The target is UPF0235 protein C8N29_101217 from Pseudomonadota.

Target sequence: MATEAIQQHGSDLVLNLHVQPNAARSEFVGLHGQALKVRLHAPPVDGKANDELCRFLAHIFAVNKKSVQLLSGETTRTKRVRVQNVVCLPPSIIKILQGVVS

Starting nanobody binder: EVQLVESGGRLVRTGGSLRLSCAASGFTTPIRGYGWFRQAPGKEREVVAAIEAGDGSAWHADFVKGRFTISRDNAKNTVYLQMNSLKPEDTAVYYCAAALPDRSGEYRQYWGQGTQVTVSS

In silico complex, binder last:
């Protein structure tokens, strides 16, 4: 369910993600089980894919890059990421959440 | 310099309503979005609601869903929080924040100084 994909911790969000590298552009594309499915414009090399993930999330959530921390899944497609002090929730994320919870 | 000024916080009874306002000024790049946060004594700050300035897409934390509504007026560069059915556990200092890019394109967040909301039984 959508609450497992995004968890609020005070002013922060923790995201459960399923990541697909080698995409033409970085984008959220829906749900993958209990995770948010995200495509990344980066090669499937963990360092580069993780760097692009953090850059993409910082941009889409309108936070500084250091506000995005990979909590787990450094070498896997299933990742947990913390986004600190969320002021914006991207329209693409809201639409996914509203499709599951109105 | 970017400034955010909250207003509207006061003492109300349980079940009452308040509307908070936050006016933004001094920005040189478009505001991407606004958020309302709150912090009660001895608790960590928590996000209450957030809104995209562009299309008005809004999100509300589960603990206020159905009771609070965030909105914005781009002509006035102002974000609002309509708070209904207030409970004593809503007592906190409420802060607004805005996100906008700096000259390098990196987002920065700017915060107001807060407005006190107190809900009495």
């Amino acid at each position: 369910m959508a609450t497992e994909a995004i968890q609020q911790h005070g002013s922060d969000l923790v995201l459960n993600l399923h990541v697909q590298p080698n995409a033409a552009r970085s984008e959220f594309v829906g749900l993958h089980g209990q995770a948010l499915k995200v495509r990344l414009h980066a090669p499937p090399v963990d360092g580069k894919a993780n760097d692009e993930l953090c850059r993409f999330l910082a941009h889409i959530f309108a936070v500084n890059k250091k506000s995005v921390q990979l909590l787990s899944g450094e070498t896997t497609r299933t990742k947990r990421v913390r986004v600190q002090n969320v002021v914006c929730l991207p329209p693409s994320i809201i639409k996914i959440l509203q499709g599951v919870v109105s | 310099e970017v400034q955010l000024v909250e207003s509207g916080g006061r003492l109300v009874r349980t079940g009452g309503s308040l509307r908070l306002s936050c006016a933004a000024s001094g920005f040189t790049t478009p505001i991407r979005g606004y958020g309302w946060f709150r912090q009660a004594p001895g608790k960590e700050r928590e996000v209450v609601a957030a809104i995209e300035a562009g299309d008005g897409s809004a999100w509300h934390a589960d603990f206020v869903k159905g009771r609070f509504t965030i909105s914005r007026d781009n002509a006035k560069n102002t974000v609002y929080l309509q708070m209904n059915s207030l409970k004593p556990e809503d007592t906190a200092v409420y802060y607004c924040a805005a996100a906008l890019p700096d000259r390098s394109g990196e987002y920065r967040q700017y915060w107001g100084q807060g407005t006190q909301v107190t809900v009495s039984s």

All structures and effects on binding described here are computer predictions, not measurements.

What does Glu106Asp do in the binder's CDR3? The modelled interaction hardly changes, so the starting design remains the parent, the design on which the next mutant is built. Either acidic side chain only grazes target Asn64, so shortening it probably gives up little.

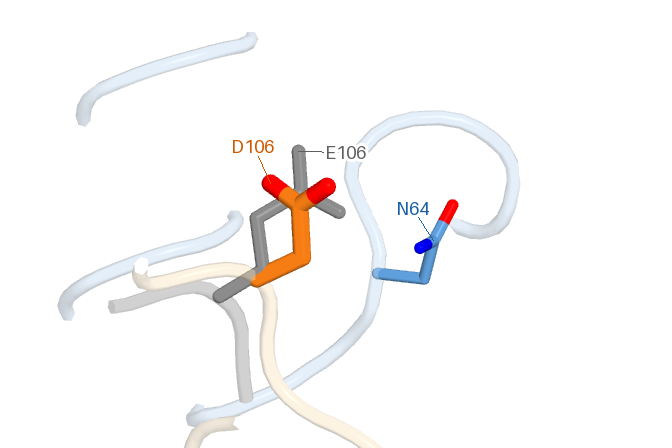
Glu106Asp beside target Asn64, with the old side chain in gray, the new one in orange and the target in blue. Each close-up shows one of several predicted models, with close polar atoms joined by dashes; the discussion ignores those that don't recur across predictions.

Does Asp55Gly, in CDR2, make a difference? The mutant scores about level with the parent and is not kept. Aspartate only brushes target Pro91 and glycine makes no lasting contact, suggesting that this side chain contributes little.

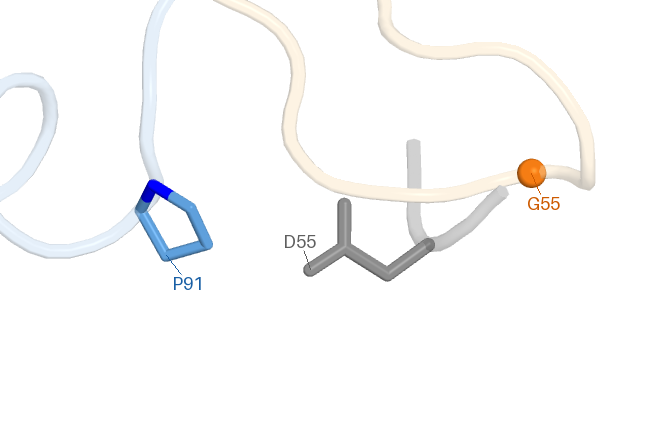
Asp55Gly near target Pro91.

What happens with Arg32Trp + Ser57Phe, in CDR1 and CDR2? The pair is predicted to impair binding severely and is dropped. In the parent, binder Arg32 hydrogen-bonds to the backbone of target His59 and Ile60, in a helix, and rests against Ala62. Binder Ser57 lightly touches target Pro91 and Ile94. The mutant cannot be placed reliably on the target. Losing arginine's hydrogen bonds is a plausible cause, but the bulky phenylalanine could also be responsible.

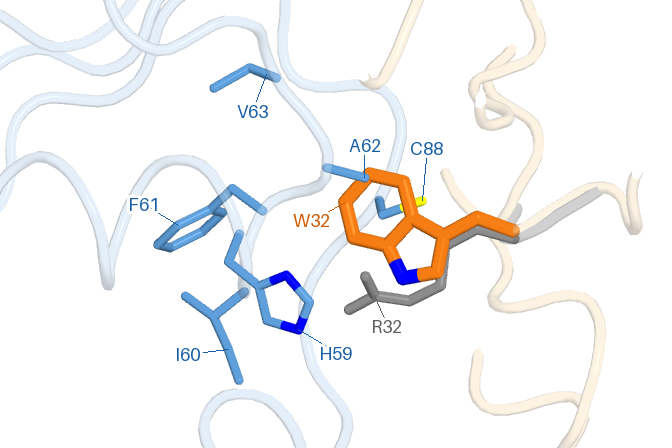
Arg32Trp laid onto the parent's pose, near target His59, Ile60 and Ala62.

How does Ser57Val + Ala99Leu, in CDR2 and CDR3, fare? The modelled interaction gets weaker, and the parent stays. Valine settles against target Ile94 and leucine against target Ala62, where the original residues made only glancing contact. Elsewhere, however, binder Arg32 loses its hydrogen bond to target His59, and binder Tyr107 and Trp111 leave target Val63 and Asn85, respectively. The added hydrophobic contact seems to cost more than it brings, though neither mutation can be singled out.

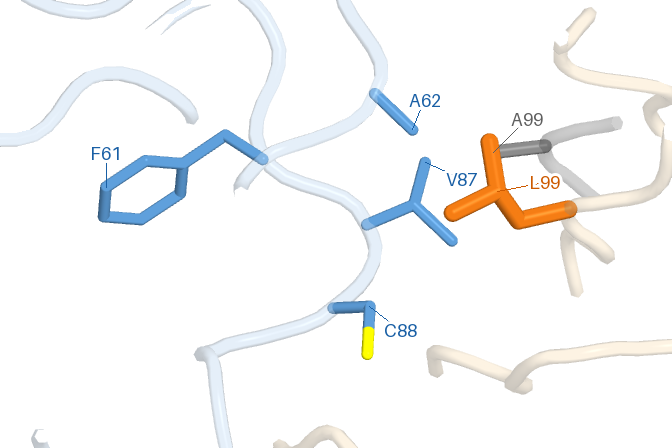
Ala99Leu among target Phe61, Ala62, Val87 and Cys88.

What about Glu52Met in CDR2? It is predicted to improve binding, and this mutant becomes the parent. Glutamate lay against target Pro91, while methionine reaches both Pro91 and Cys88. This largely nonpolar patch probably prefers an uncharged neighbor, since covering a carboxylate strips away its water. Elsewhere, binder Gln109 gains a hydrogen bond to the backbone of target Ala62, while binder Arg45 loses its bonds to target Ser11 and Asn85.

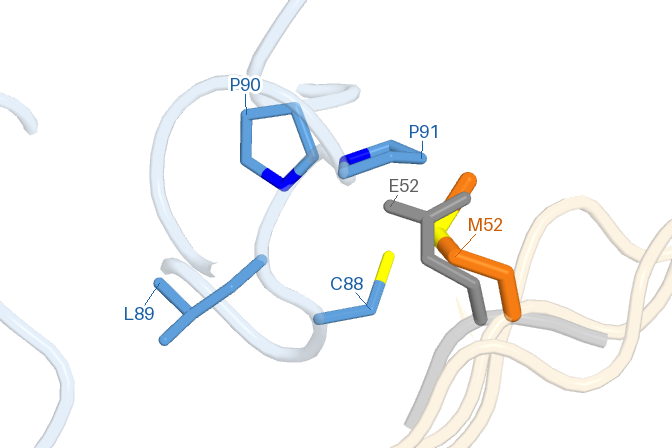
Glu52Met beside target Cys88, Leu89, Pro90 and Pro91.

How does the design respond to Pro101Arg in CDR3? By the model it is about as likely to bind as before, so proline stays. Proline has no lasting contact with the target, and arginine only skims target His59, probably too lightly to matter.

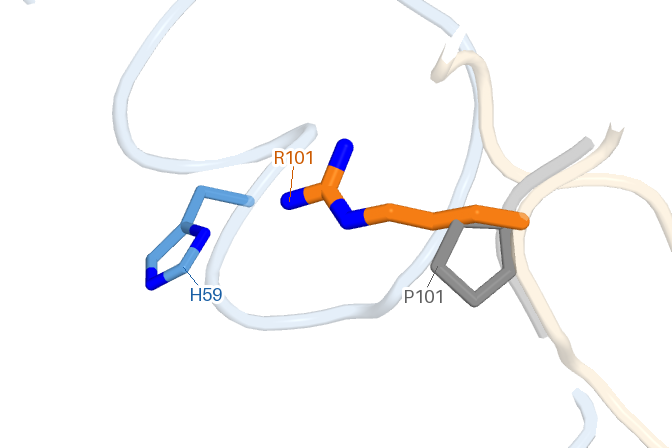
Pro101Arg near target His59.

What follows from Trp59His in the binder's CDR2? The modelled interaction gets stronger, and the mutation joins Glu52Met in the parent. Tryptophan lay against target Met1, Leu89 and Ile94. Histidine keeps Leu89 and Ile94 and reaches target Leu97, while binder Met52 now also meets Leu89. A smaller ring may fit more comfortably among these hydrophobic side chains.

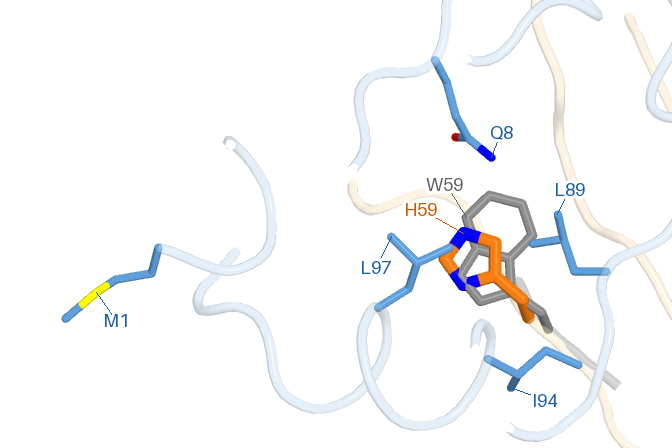
Binder Trp59His with target Met1, Leu89, Ile94 and Leu97.

What is the effect of Gly33Leu in CDR1? The mutant scores far below the parent and is discarded. Glycine barely reaches target Cys88, whereas leucine presses on Val87 and Cys88. The binder shifts, and its Arg32 loses hold of target His59, Ile60 and Ala62. There appears to be no room for leucine in the parent's arrangement.

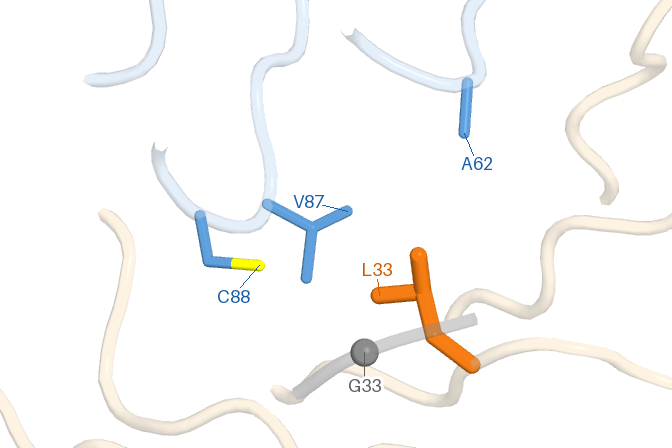
Gly33Leu with target Ala62, Val87 and Cys88.

Does Tyr107Met, in CDR3, change the prediction? The mutant is less likely to bind, by the model, so tyrosine stays. Both side chains lie against target Ala62 and Val63. With methionine, however, target Val87 loses its backbone hydrogen bond with binder Gly35 and its contact with binder Trp111. Tyrosine's rigid ring may help seat the binder in a way that a flexible chain cannot.

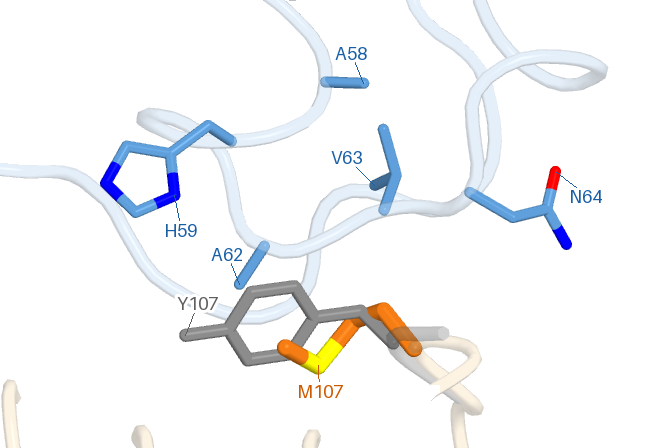
Tyr107Met beside target Ala62, Val63 and Asn64.

Where does Ala98Lys, also in CDR3, leave the design? It scores below the parent and is set aside. Lysine, like alanine, only grazes target Val87. Binder Ala99 gains contact with that valine, but binder Gly35 and Trp111 again lose their links to it. The long, charged side chain may disturb the base of the loop without finding a partner of its own.

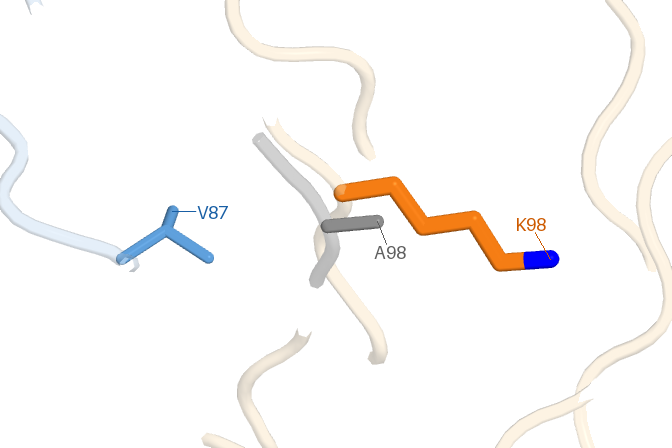
Ala98Lys near target Val87.

What comes of Ala58Met + Tyr107Asn, in CDR2 and CDR3? Predicted binding weakens, and neither is kept. The backbone of binder Ala58 hydrogen-bonded to target Gln98, whereas methionine has no lasting contact. Binder residue 107 leaves target Ala62 and Val63 to hydrogen-bond with the backbone of Cys88 and Leu89. The binder moves, and its Arg32 comes off the target helix. The new bonds apparently do not repay these losses, and either mutation could drive the shift.

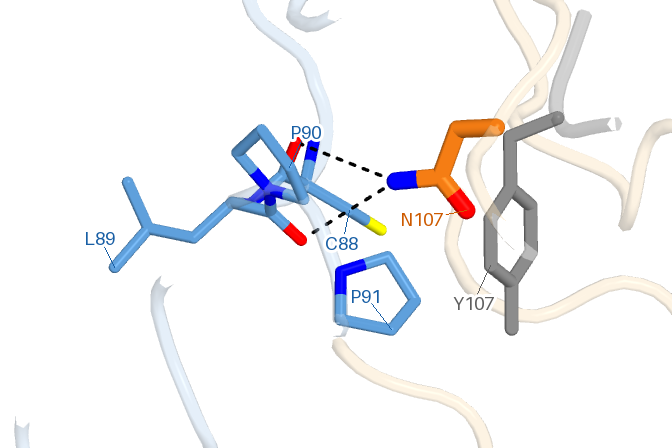
Tyr107Asn near target Cys88, Leu89, Pro90 and Pro91, with the parent laid onto the new pose.

How does His59Phe in the binder's CDR2 compare? The modelled interaction is essentially unchanged, and histidine stays. Phenylalanine touches the same target residues, Leu89, Ile94 and Leu97. This suggests that ring size matters more here than histidine's polar nitrogens.

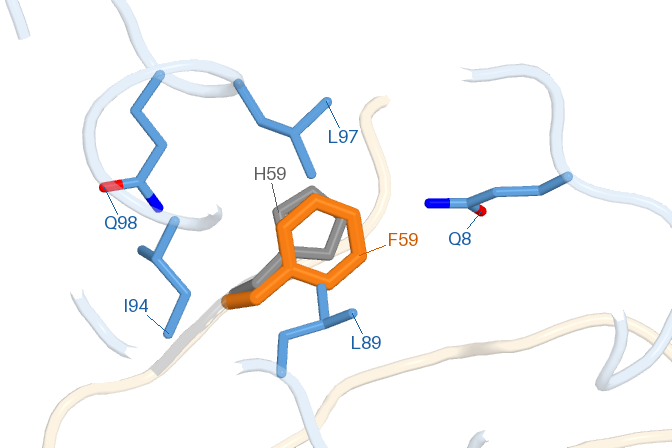
Binder His59Phe with target Leu89, Ile94 and Leu97.

And Met52Val, in the same loop? It scores on a par with the parent, which keeps methionine. Valine holds on to target Pro91 but gives up Cys88 and Leu89. Since that costs little, the earlier gain from Glu52Met may owe more to removing the charge than to methionine's reach.

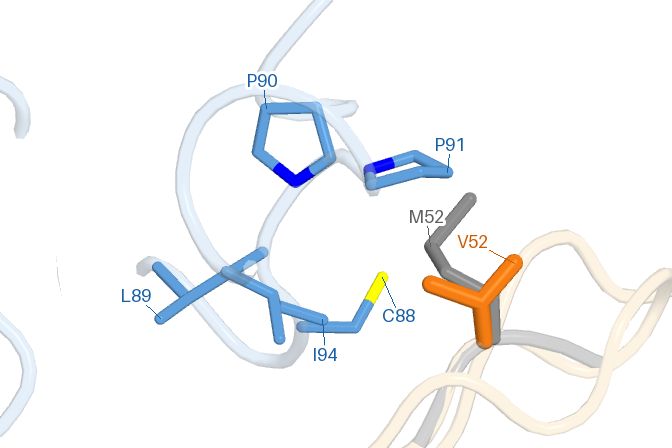
Met52Val beside target Cys88, Leu89 and Pro91.

What does Gly33Leu + Ser57Thr do? By the model, this mutant is far less likely to bind, and it is dropped. In the parent, binder Gly33 brushes target Cys88 and binder Ser57 rests on target Pro91, but no reliable arrangement emerges for the mutant. Gly33Leu was very damaging alone, making it the likely cause, while threonine's part is unknown.

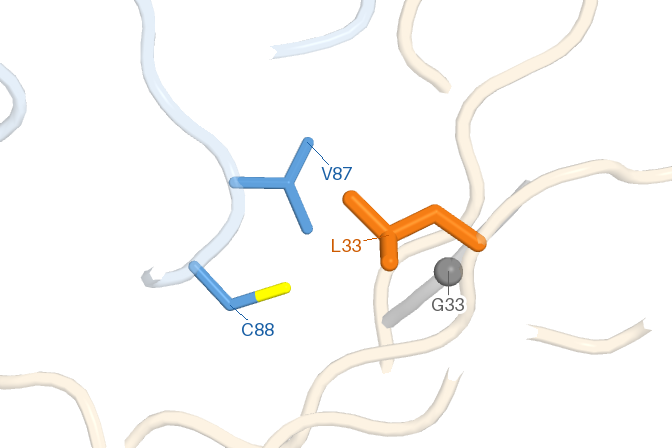
Gly33Leu beside target Val87 and Cys88.

How does Ala50Tyr + Met52Asn, both in CDR2, turn out? The pair is predicted to improve binding and is carried forward. Alanine scarcely reached target Val87 and Cys88, whereas tyrosine lies along the target loop from Val86 to Leu89 and hydrogen-bonds to target Gln8. Asparagine, still uncharged, keeps contact with target Pro91 and bonds to the backbone of Leu89. Filling spare room and pairing with exposed backbone could both help, but neither mutation is tested alone.

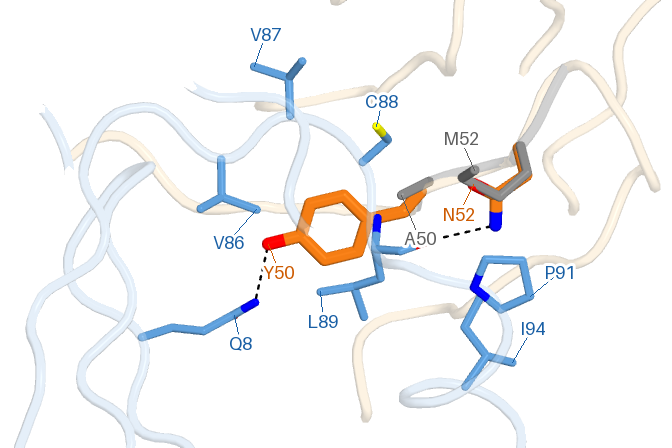
Ala50Tyr + Met52Asn with target Gln8, Val86 to Leu89, and Pro91.

What happens with Ala97Val + Tyr107Trp in CDR3? The modelled interaction gets much weaker, and the parent stands. Binder Ala97 sat against target Val87, and binder Tyr107 against target Ala62 and Val63. Both replacements are larger and may crowd these sites, but the mutant has no trustworthy bound structure to show which is at fault.

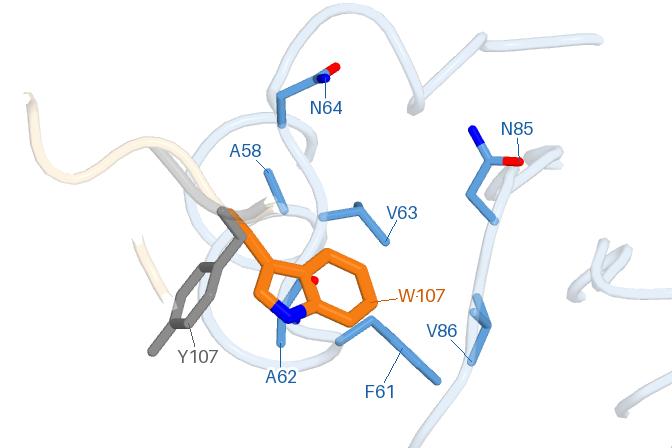
Tyr107Trp laid onto the parent's pose, near target Ala62, Val63 and Asn85.

The best design overall carries Ala50Tyr + Glu52Asn + Trp59His. It scores far above the starting nanobody, and its interface is predicted with confidence.

Final sequence: EVQLVESGGRLVRTGGSLRLSCAASGFTTPIRGYGWFRQAPGKEREVVAYINAGDGSAHHADFVKGRFTISRDNAKNTVYLQMNSLKPEDTAVYYCAAALPDRSGEYRQYWGQGTQVTVSS

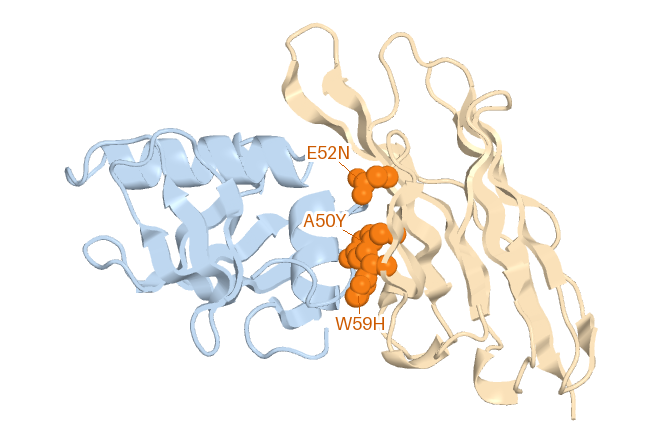
The final complex, with the target in pale blue, the binder in pale orange and the side chains of Ala50Tyr + Glu52Asn + Trp59His as orange spheres.

The predictions favor a binder that covers the target from Asn85 to Pro91 while holding the region from His59 to Val63. Target Val87 is central: it pairs with the backbone of binder Gly35 and is surrounded by binder Phe37, Tyr50, Ala97, Gln109 and Trp111. In CDR2, the favored choices are tyrosine at 50 together with asparagine at 52, where uncharged residues seem preferable to glutamate, and a single ring, histidine or phenylalanine, at 59 against target Leu89, Ile94 and Leu97. Binder Arg32 is best kept for its hydrogen bonds to the target helix, and binder Tyr107 for its fit against target Ala62 and Val63.

The predictions disfavor leucine at binder position 33, lysine at 98 and methionine at 107. Added bulk at 57, 97 or 99 is suspect, though tested only in pairs, while the mutations tried at 55, 101 and 106 make little difference. New contacts tend not to pay when they cost the binder's Arg32 or Gly35 its hydrogen bonding to the target backbone.